The target is a DUF3850 domain-containing protein from Pseudomonas oryzihabitans. The site is a mostly helical stretch with a short loop near one end.

Target sequence: MNTHRLKIHQQPFDELLSGAKTNEVRYCGDRTFAVGDQVMLIEIAEGLPTGRSDYRVITHIQRGYGLPDDLCVVSYDDRRTAGLAARVAELEALINTPHTDDWFEGVRLEAAHQIERWGAAHDAGKGPANWFWLLGYLGQKAMTAAMTGDEAKARHHIISSAAMLLNWFRAVTGDSQAMRPGLGDEVAK

The starting design is a 65-residue minibinder with two helices.

Starting sequence: LSPELRRLLEESDRRFDAMNEKYEKAFAEIQAAGLGPESKPEMDILREGFDLMAEFIREFNRVTQ

In silico complex, binder last:
Amino acid sequence: MNTHRLKIHQQPFDELLSGAKTNEVRYCGDRTFAVGDQVMLIEIAEGLPTGRSDYRVITHIQRGYGLPDDLCVVSYDDRRTAGLAARVAELEALINTPHTDDWFEGVRLEAAHQIERWGAAHDAGKGPANWFWLLGYLGQKAMTAAMTGDEAKARHHIISSAAMLLNWFRAVTGDSQAMRPGLGDEVAK
Amino acid sequence: LSPELRRLLEESDRRFDAMNEKYEKAFAEIQAAGLGPESKPEMDILREGFDLMAEFIREFNRVTQ
């Protein structure tokens, strides 16, 4: 892999930065460009560096097709598309952390099981102190199971705690749809 | 896990189960009586549960120092 230092004027430089331009015609009579080579584009004005520069990787080289033998078309990587692809992969990795799907499915089913067992009207008699007791009770069960090495029991109590919290959330929210429950209300207070 | 901490956790497991059974019984009776949240019998049973939590926290802190 080689690094080429290439001068560029402001207009083609701005066009590359914006993505409107993805390639350049370059003299190749006295150097060899290769796919995978790095290019440092150095912006110049009136023969002097302006202080702007950018890095690109050569992705394609076109010769022939009526081009003079000492000219080629050098295509560059799409820095903005590559940056977006990297960000998408990062976000997908965060969303798809191990057991995320198992977790949400387990909580959804357990919350439905609690409603089926106790009935929807059961929760109507609970105030915040009732919910806090249940959270503390289930939390203590989960902590004890985890600390004493019963992982299956710990996972069950963790899921039961989350299902109980989902039912508490439903009791607070009612029929309203909140995208970020609690954050907006806590910020307003 | 120290033997003292293990004993505390195992005893607390039993006490919390017994307390929750008592709570659920009281809650069902309070609902059947048509009493709502914050009624005196509801606050009394919840206070008993919260006293158990506070005792456990104190004992956990003492044992793990």

On the target, the site runs from H122 through the loop at K126, past W133 and Y137, to M147 and T148. All structures and outcomes here come from computer prediction, not from experiments. Each mutant is made from the best design so far, the incumbent, and compared with it. Mutations are always in the binder.

## Mutant 1

Would N20H+E42W be preferred over the incumbent for engaging the target?

Result: Yes, it is predicted to bind better.

In the first helix, H20 still packs against the target's Y137 but loses the asparagine's hydrogen bond to W133. In the second, W42 keeps a hydrogen bond to the target's N130 and adds packing against G125 and N130. The broad ring may help by covering more surface, though either mutation could be responsible. Both are carried forward.

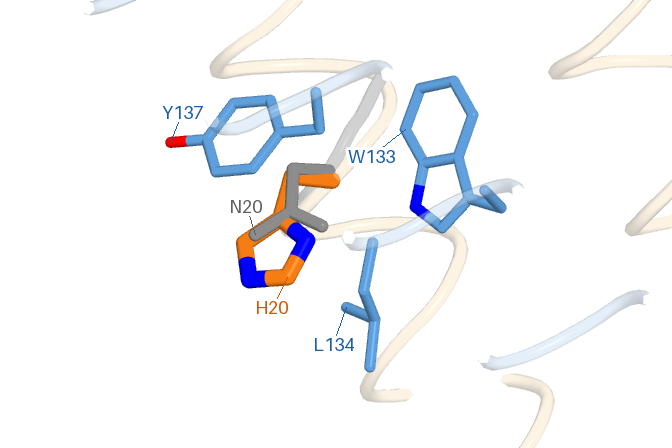
N20H near the target's W133, L134 and Y137, with the old side chain gray, the new one orange and target residues blue. Throughout, dashed lines are the polar contacts of just the one model drawn; the text goes by what most predictions agree on, which may be fewer bonds.

## Mutant 2

Say we engineer L5F+F56R into the binder. Gain, loss, or no real change?

Result: A loss in predicted binding.

F5 rests against the target's M147, which leucine only grazed. At position 56, phenylalanine lay against the target's M143, and arginine finds no stable partner. A charge may suit this greasy patch poorly, but the pair's effects cannot be separated.

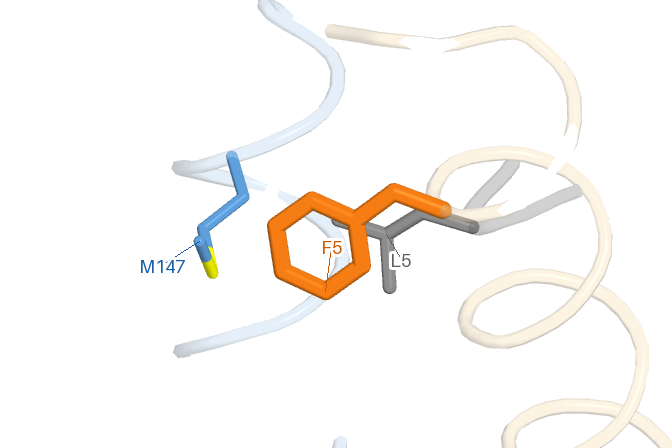
L5F beside the target's M147.

## Mutant 3

Would you keep F27L+W42M or drop it?

Result: Drop it; predicted binding suffers badly.

The binder's residue 27 shifts its packing from the target's K126 to H122, while M42 only brushes G125 and N130, losing tryptophan's packing and hydrogen bond. Removing both aromatic rings may leave this end of the site poorly covered.

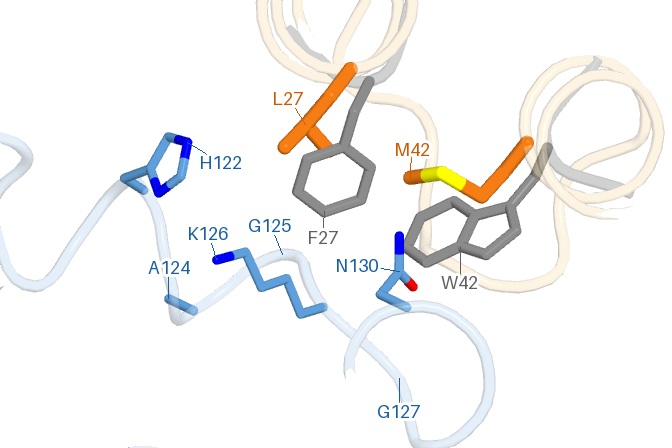
F27L+W42M near the target's H122, G125, K126 and N130.

## Mutant 4

Does R6A+H20L make this a weaker binder?

Result: Yes, far weaker in the prediction.

Position 6 gives up only a marginal contact with the target's T148. L20 packs against both W133 and Y137, but the binder's F16 and Y23 lose their packing on W133. Leucine may crowd these neighbors, although R6A could also contribute.

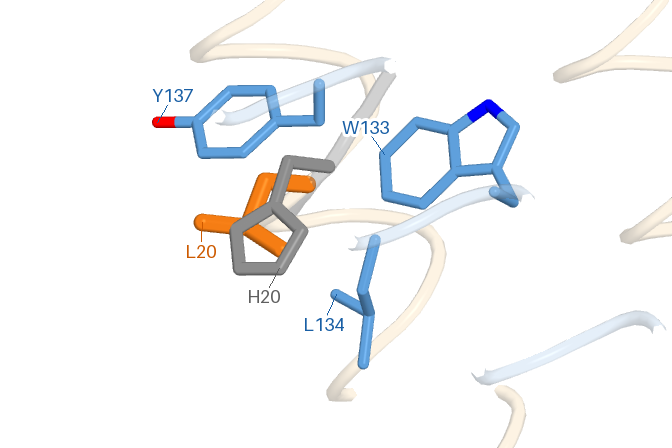
H20L beside the target's W133, L134 and Y137.

## Mutant 5

If we introduce Q31D+F50M, what happens to binding?

Result: Predicted binding decreases.

The binder's Q31 hydrogen bonds to the target's backbone at A124; aspartate, shorter and unable to donate a hydrogen bond, makes no lasting contact. M50 meets the target's A129, F132 and W133 as phenylalanine did, perhaps less snugly. Either change could explain the loss.

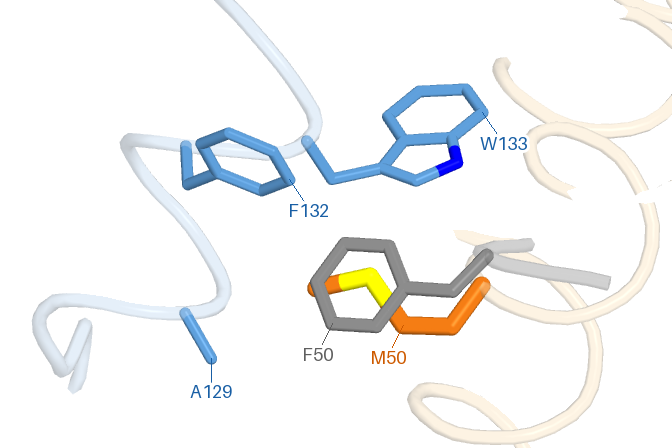
F50M against the target's A129, F132 and W133.

## Mutant 6

Would F27M+I57L be preferred over the incumbent?

Result: No; neither is predicted to bind better.

M27 leaves the target's K126 and just skims N130, while position 57 has no steady contact before or after. Phenylalanine at 27 thus seems dispensable, at least with the binder's W42 present.

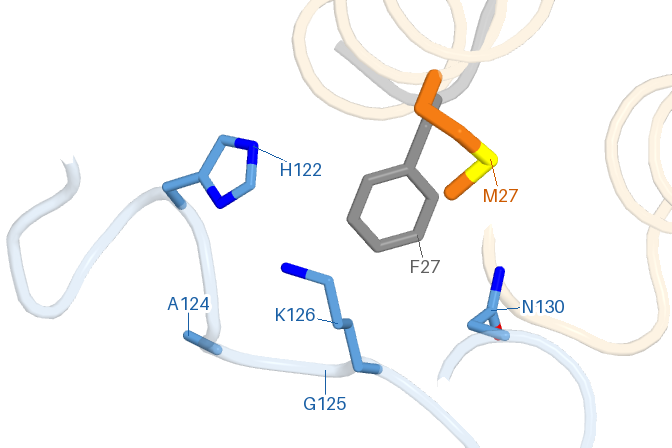
F27M near the target's H122, K126 and N130.

## Mutant 7

Suppose we build in L5F+F50R. Gain, loss, or no real change?

Result: A large predicted loss.

The binder can no longer be placed reliably, so there are no new contacts to read. F50 sat against the target's nonpolar A129, F132 and W133, where burying a charge should be costly. L5F, also present in the milder loss of mutant 2, may share the blame.

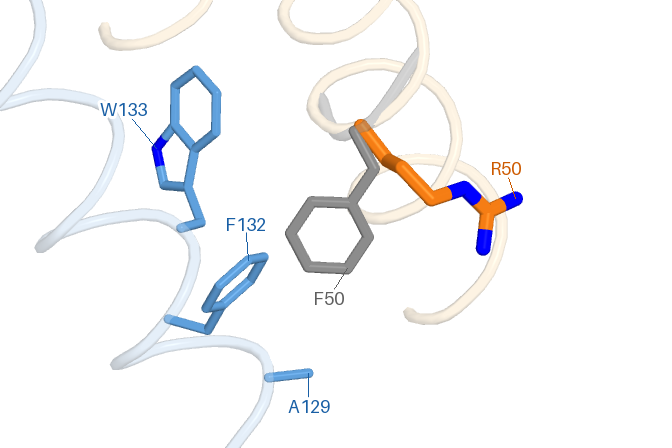
F50R with the target's A129, F132 and W133.

## Mutant 8

Is F27Y+W42M one to keep or to drop?

Result: Keep it; predicted binding improves.

Where phenylalanine packed only on the target's K126, Y27 packs against H122, G125 and K126 and hydrogen bonds to their backbone. M42 again makes only glancing contact. This mutant differs from mutant 3 solely at position 27, so tyrosine accounts for the gap between them, probably by pairing a ring that covers the surface with a hydroxyl that engages exposed backbone. The mutant becomes the incumbent, with H20, Y27 and M42.

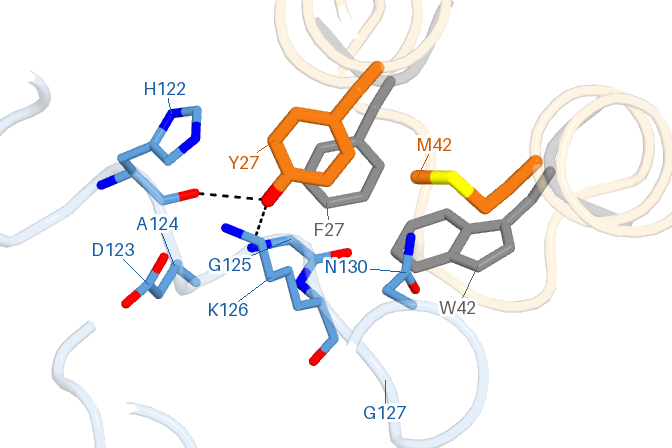
F27Y+W42M near the target's H122, G125, K126 and N130.

## Mutant 9

Might L1M+S12F weaken the binder?

Result: Not weaker, just equivalent in the prediction.

At the binder's N-terminus, residue 1 trades the target's M147 for T148. F12 scarcely reaches the target's Q140, like serine before it, so its bulk adds little to the interface.

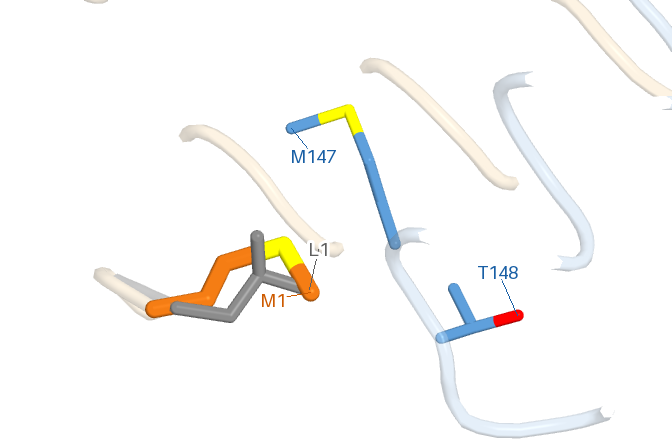
L1M beside the target's M147 and T148.

## Mutant 10

What happens to binding with D51N+M53I?

Result: Predicted binding stays put.

Position 51 makes no sustained contact, charged or neutral. In the second helix, I53 lies against the target's W133 and G136 just as methionine did, suggesting that either nonpolar shape fits over the small glycine.

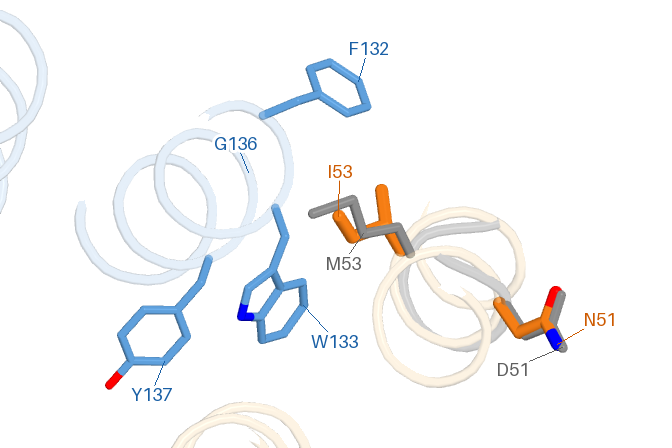
M53I+D51N near the target's F132, W133, G136 and Y137.

## Mutant 11

Would L1M+Q31L engage the target better than the incumbent?

Result: No; their predicted binding is about equal.

M1 keeps the target's M147 and adds T148. L31 cannot make glutamine's hydrogen bond to the H122 backbone and only grazes H122 and G125. That bond appears optional with the binder's Y27 present, unless M1 compensates.

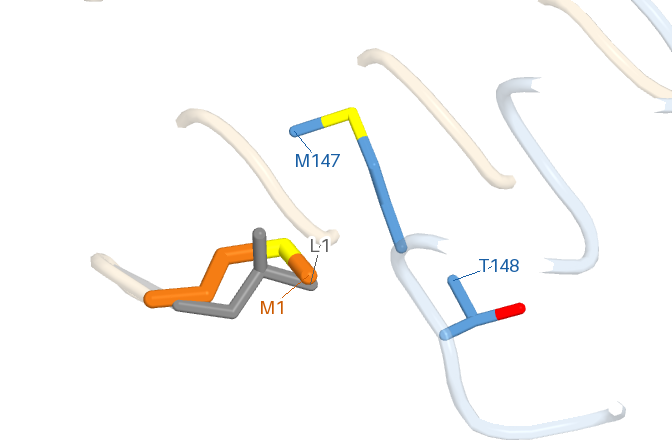
L1M next to the target's M147 and T148.

## Mutant 12

Say we make L1M+Q65R. Gain, loss, or no real change?

Result: No real change is predicted.

These are the binder's two ends. M1 packs on the target's M147 as leucine did, and residue 65 forms no stable contact in either form, so the added charge has no evident partner.

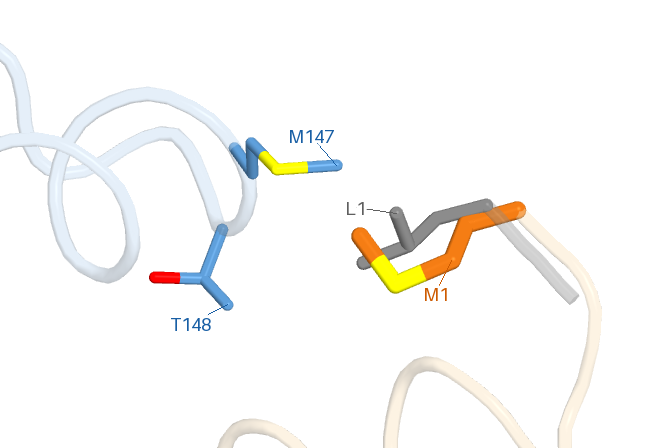
L1M with the target's M147 and T148.

## Mutant 13

Would you keep Y27K+L46F or let it go?

Result: Let it go; predicted binding suffers.

K27 still hydrogen bonds to the target's H122 backbone and packs on K126, but loses tyrosine's other contacts there. F46 keeps the target's A129 and N130 while losing W133. Flexible lysine is probably a poor substitute for the ring, though the bulkier F46 may also hurt.

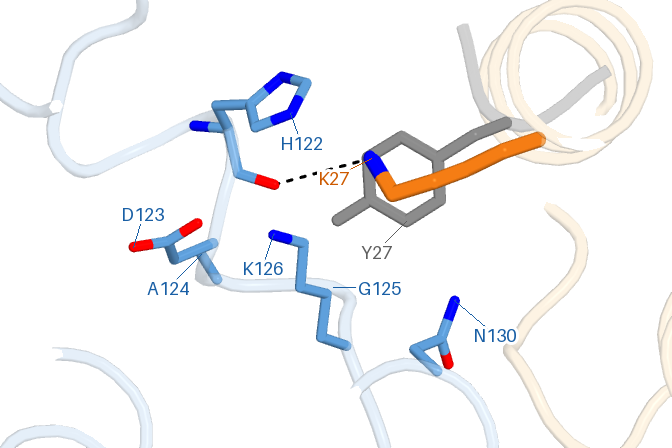
Y27K near the target's H122, G125 and K126.

## Mutant 14

Does L1M+M53I leave us with a weaker binder?

Result: No, an equivalent one by prediction.

Both nonpolar swaps preserve their contacts, residue 1 with the target's M147 and residue 53 with W133 and G136. The binder's F16 loses its packing on W133 at no apparent cost, so that loss alone is unlikely to explain mutant 4.

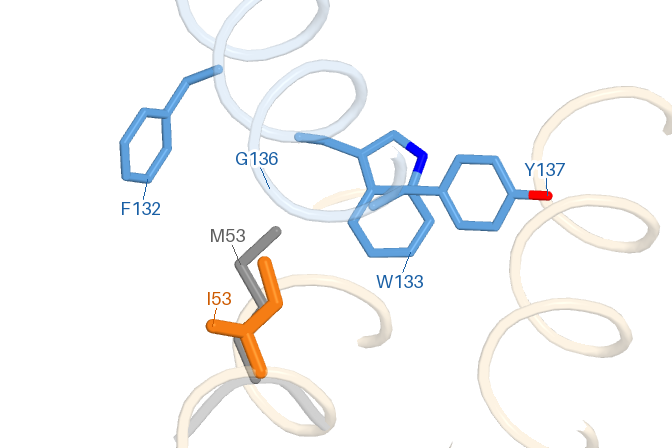
M53I beside the target's W133 and G136.

## Mutant 15

If we introduce R6E+F56L, how does binding respond?

Result: Predicted binding holds steady.

E6 loses arginine's faint contact with the target's T148, and L56 packs on Q140 instead of M143. Neither original side chain seems essential. This hints that H20L drove the loss in mutant 4, and that mutant 2 suffered from the new charge or from L5F more than from a missing ring.

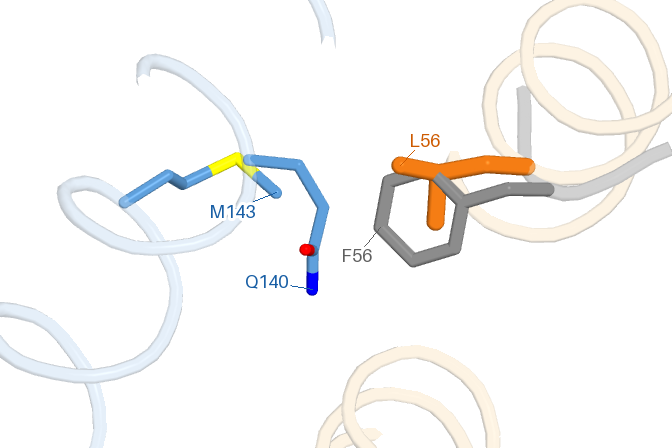
F56L near the target's Q140 and M143.

## Mutant 16

Would P41E+M53I be favored over the incumbent?

Result: No; the prediction favors neither.

Position 41, early in the second helix, has no steady target contact as proline or glutamate. I53 once more reproduces methionine's packing on the target's W133 and G136.

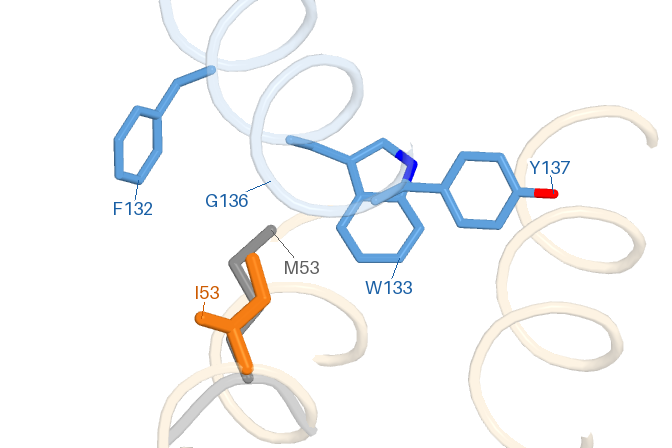
M53I against the target's W133 and G136.

## Mutant 17

Suppose we engineer in L1M+D13S. Gain, loss, or no real change?

Result: No real change in predicted binding.

M1 touches the target's M147 and now T148. S13 replaces aspartate's salt bridge to the target's K141 with a hydrogen bond and loses packing on T144. The binder's D17 also pairs with K141, which may cushion the change.

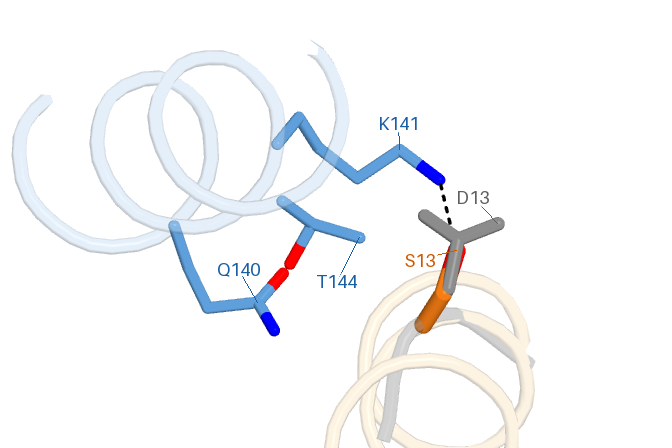
D13S near the target's Q140, K141 and T144.

## Mutant 18

Would you keep L46I+F60H or drop it?

Result: Either way; predicted binding hardly shifts.

I46 retains the target's A129 and N130 but loses W133, and H60 gives up phenylalanine's packing on M143 and M147. The contacts do not explain why this costs so little. Since F46 lost the same W133 contact, that loss alone probably does not account for mutant 13.

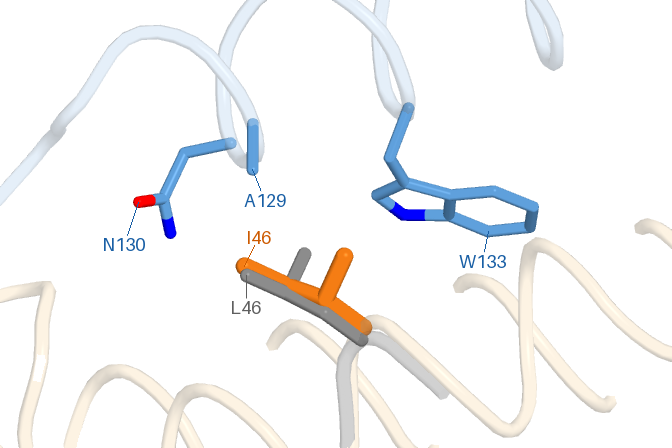
L46I near the target's A129, N130 and W133.

## The final design

The best design is mutant 8, which carries N20H+F27Y+E42M relative to the start. It is predicted to bind far better than the starting design, with a confidently modelled interface.

Final sequence: LSPELRRLLEESDRRFDAMHEKYEKAYAEIQAAGLGPESKPMMDILREGFDLMAEFIREFNRVTQ

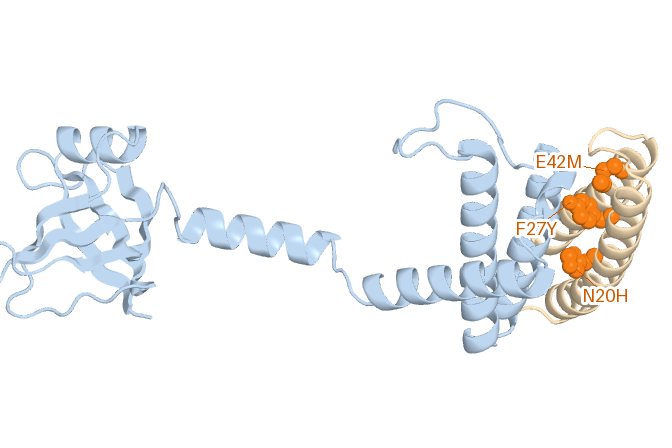
The final complex, with the target pale blue, the binder pale orange and side chains that differ from the start as orange spheres.

## What this target wants

The predictions most clearly favor tyrosine at binder position 27, where it packs against the target's H122, G125 and K126 and hydrogen bonds to their backbone. With methionine at 42, leucine at 27 does far worse, and the mutant carrying lysine there also falls behind.

In the middle of the site, they favor aromatic and nonpolar side chains around the target's W133: the binder's F16, M19, Y23, L46, F50 and M53, with isoleucine tolerated at 46 or 53. H20 packs on the target's Y137. Polar partners flank this core, Y23 bonding to the target's N130, D17 to Y137 and K141, and D13 to K141, though serine can serve at 13.

At the far end, the binder's L1, L9, F56 and F60 cover the target's M143, T144, M147 and T148, with latitude at 1, 56 and 60. Changes at 41, 51, 57 and 65, which lack steady contacts, bring no predicted benefit.

The predictions argue for avoiding arginine at 50 or 56, leucine at 20, and phenylalanine at 5, and for caution with aspartate at 31, methionine at 50 and phenylalanine at 46. Each appears only alongside another mutation, so these warnings remain inferences.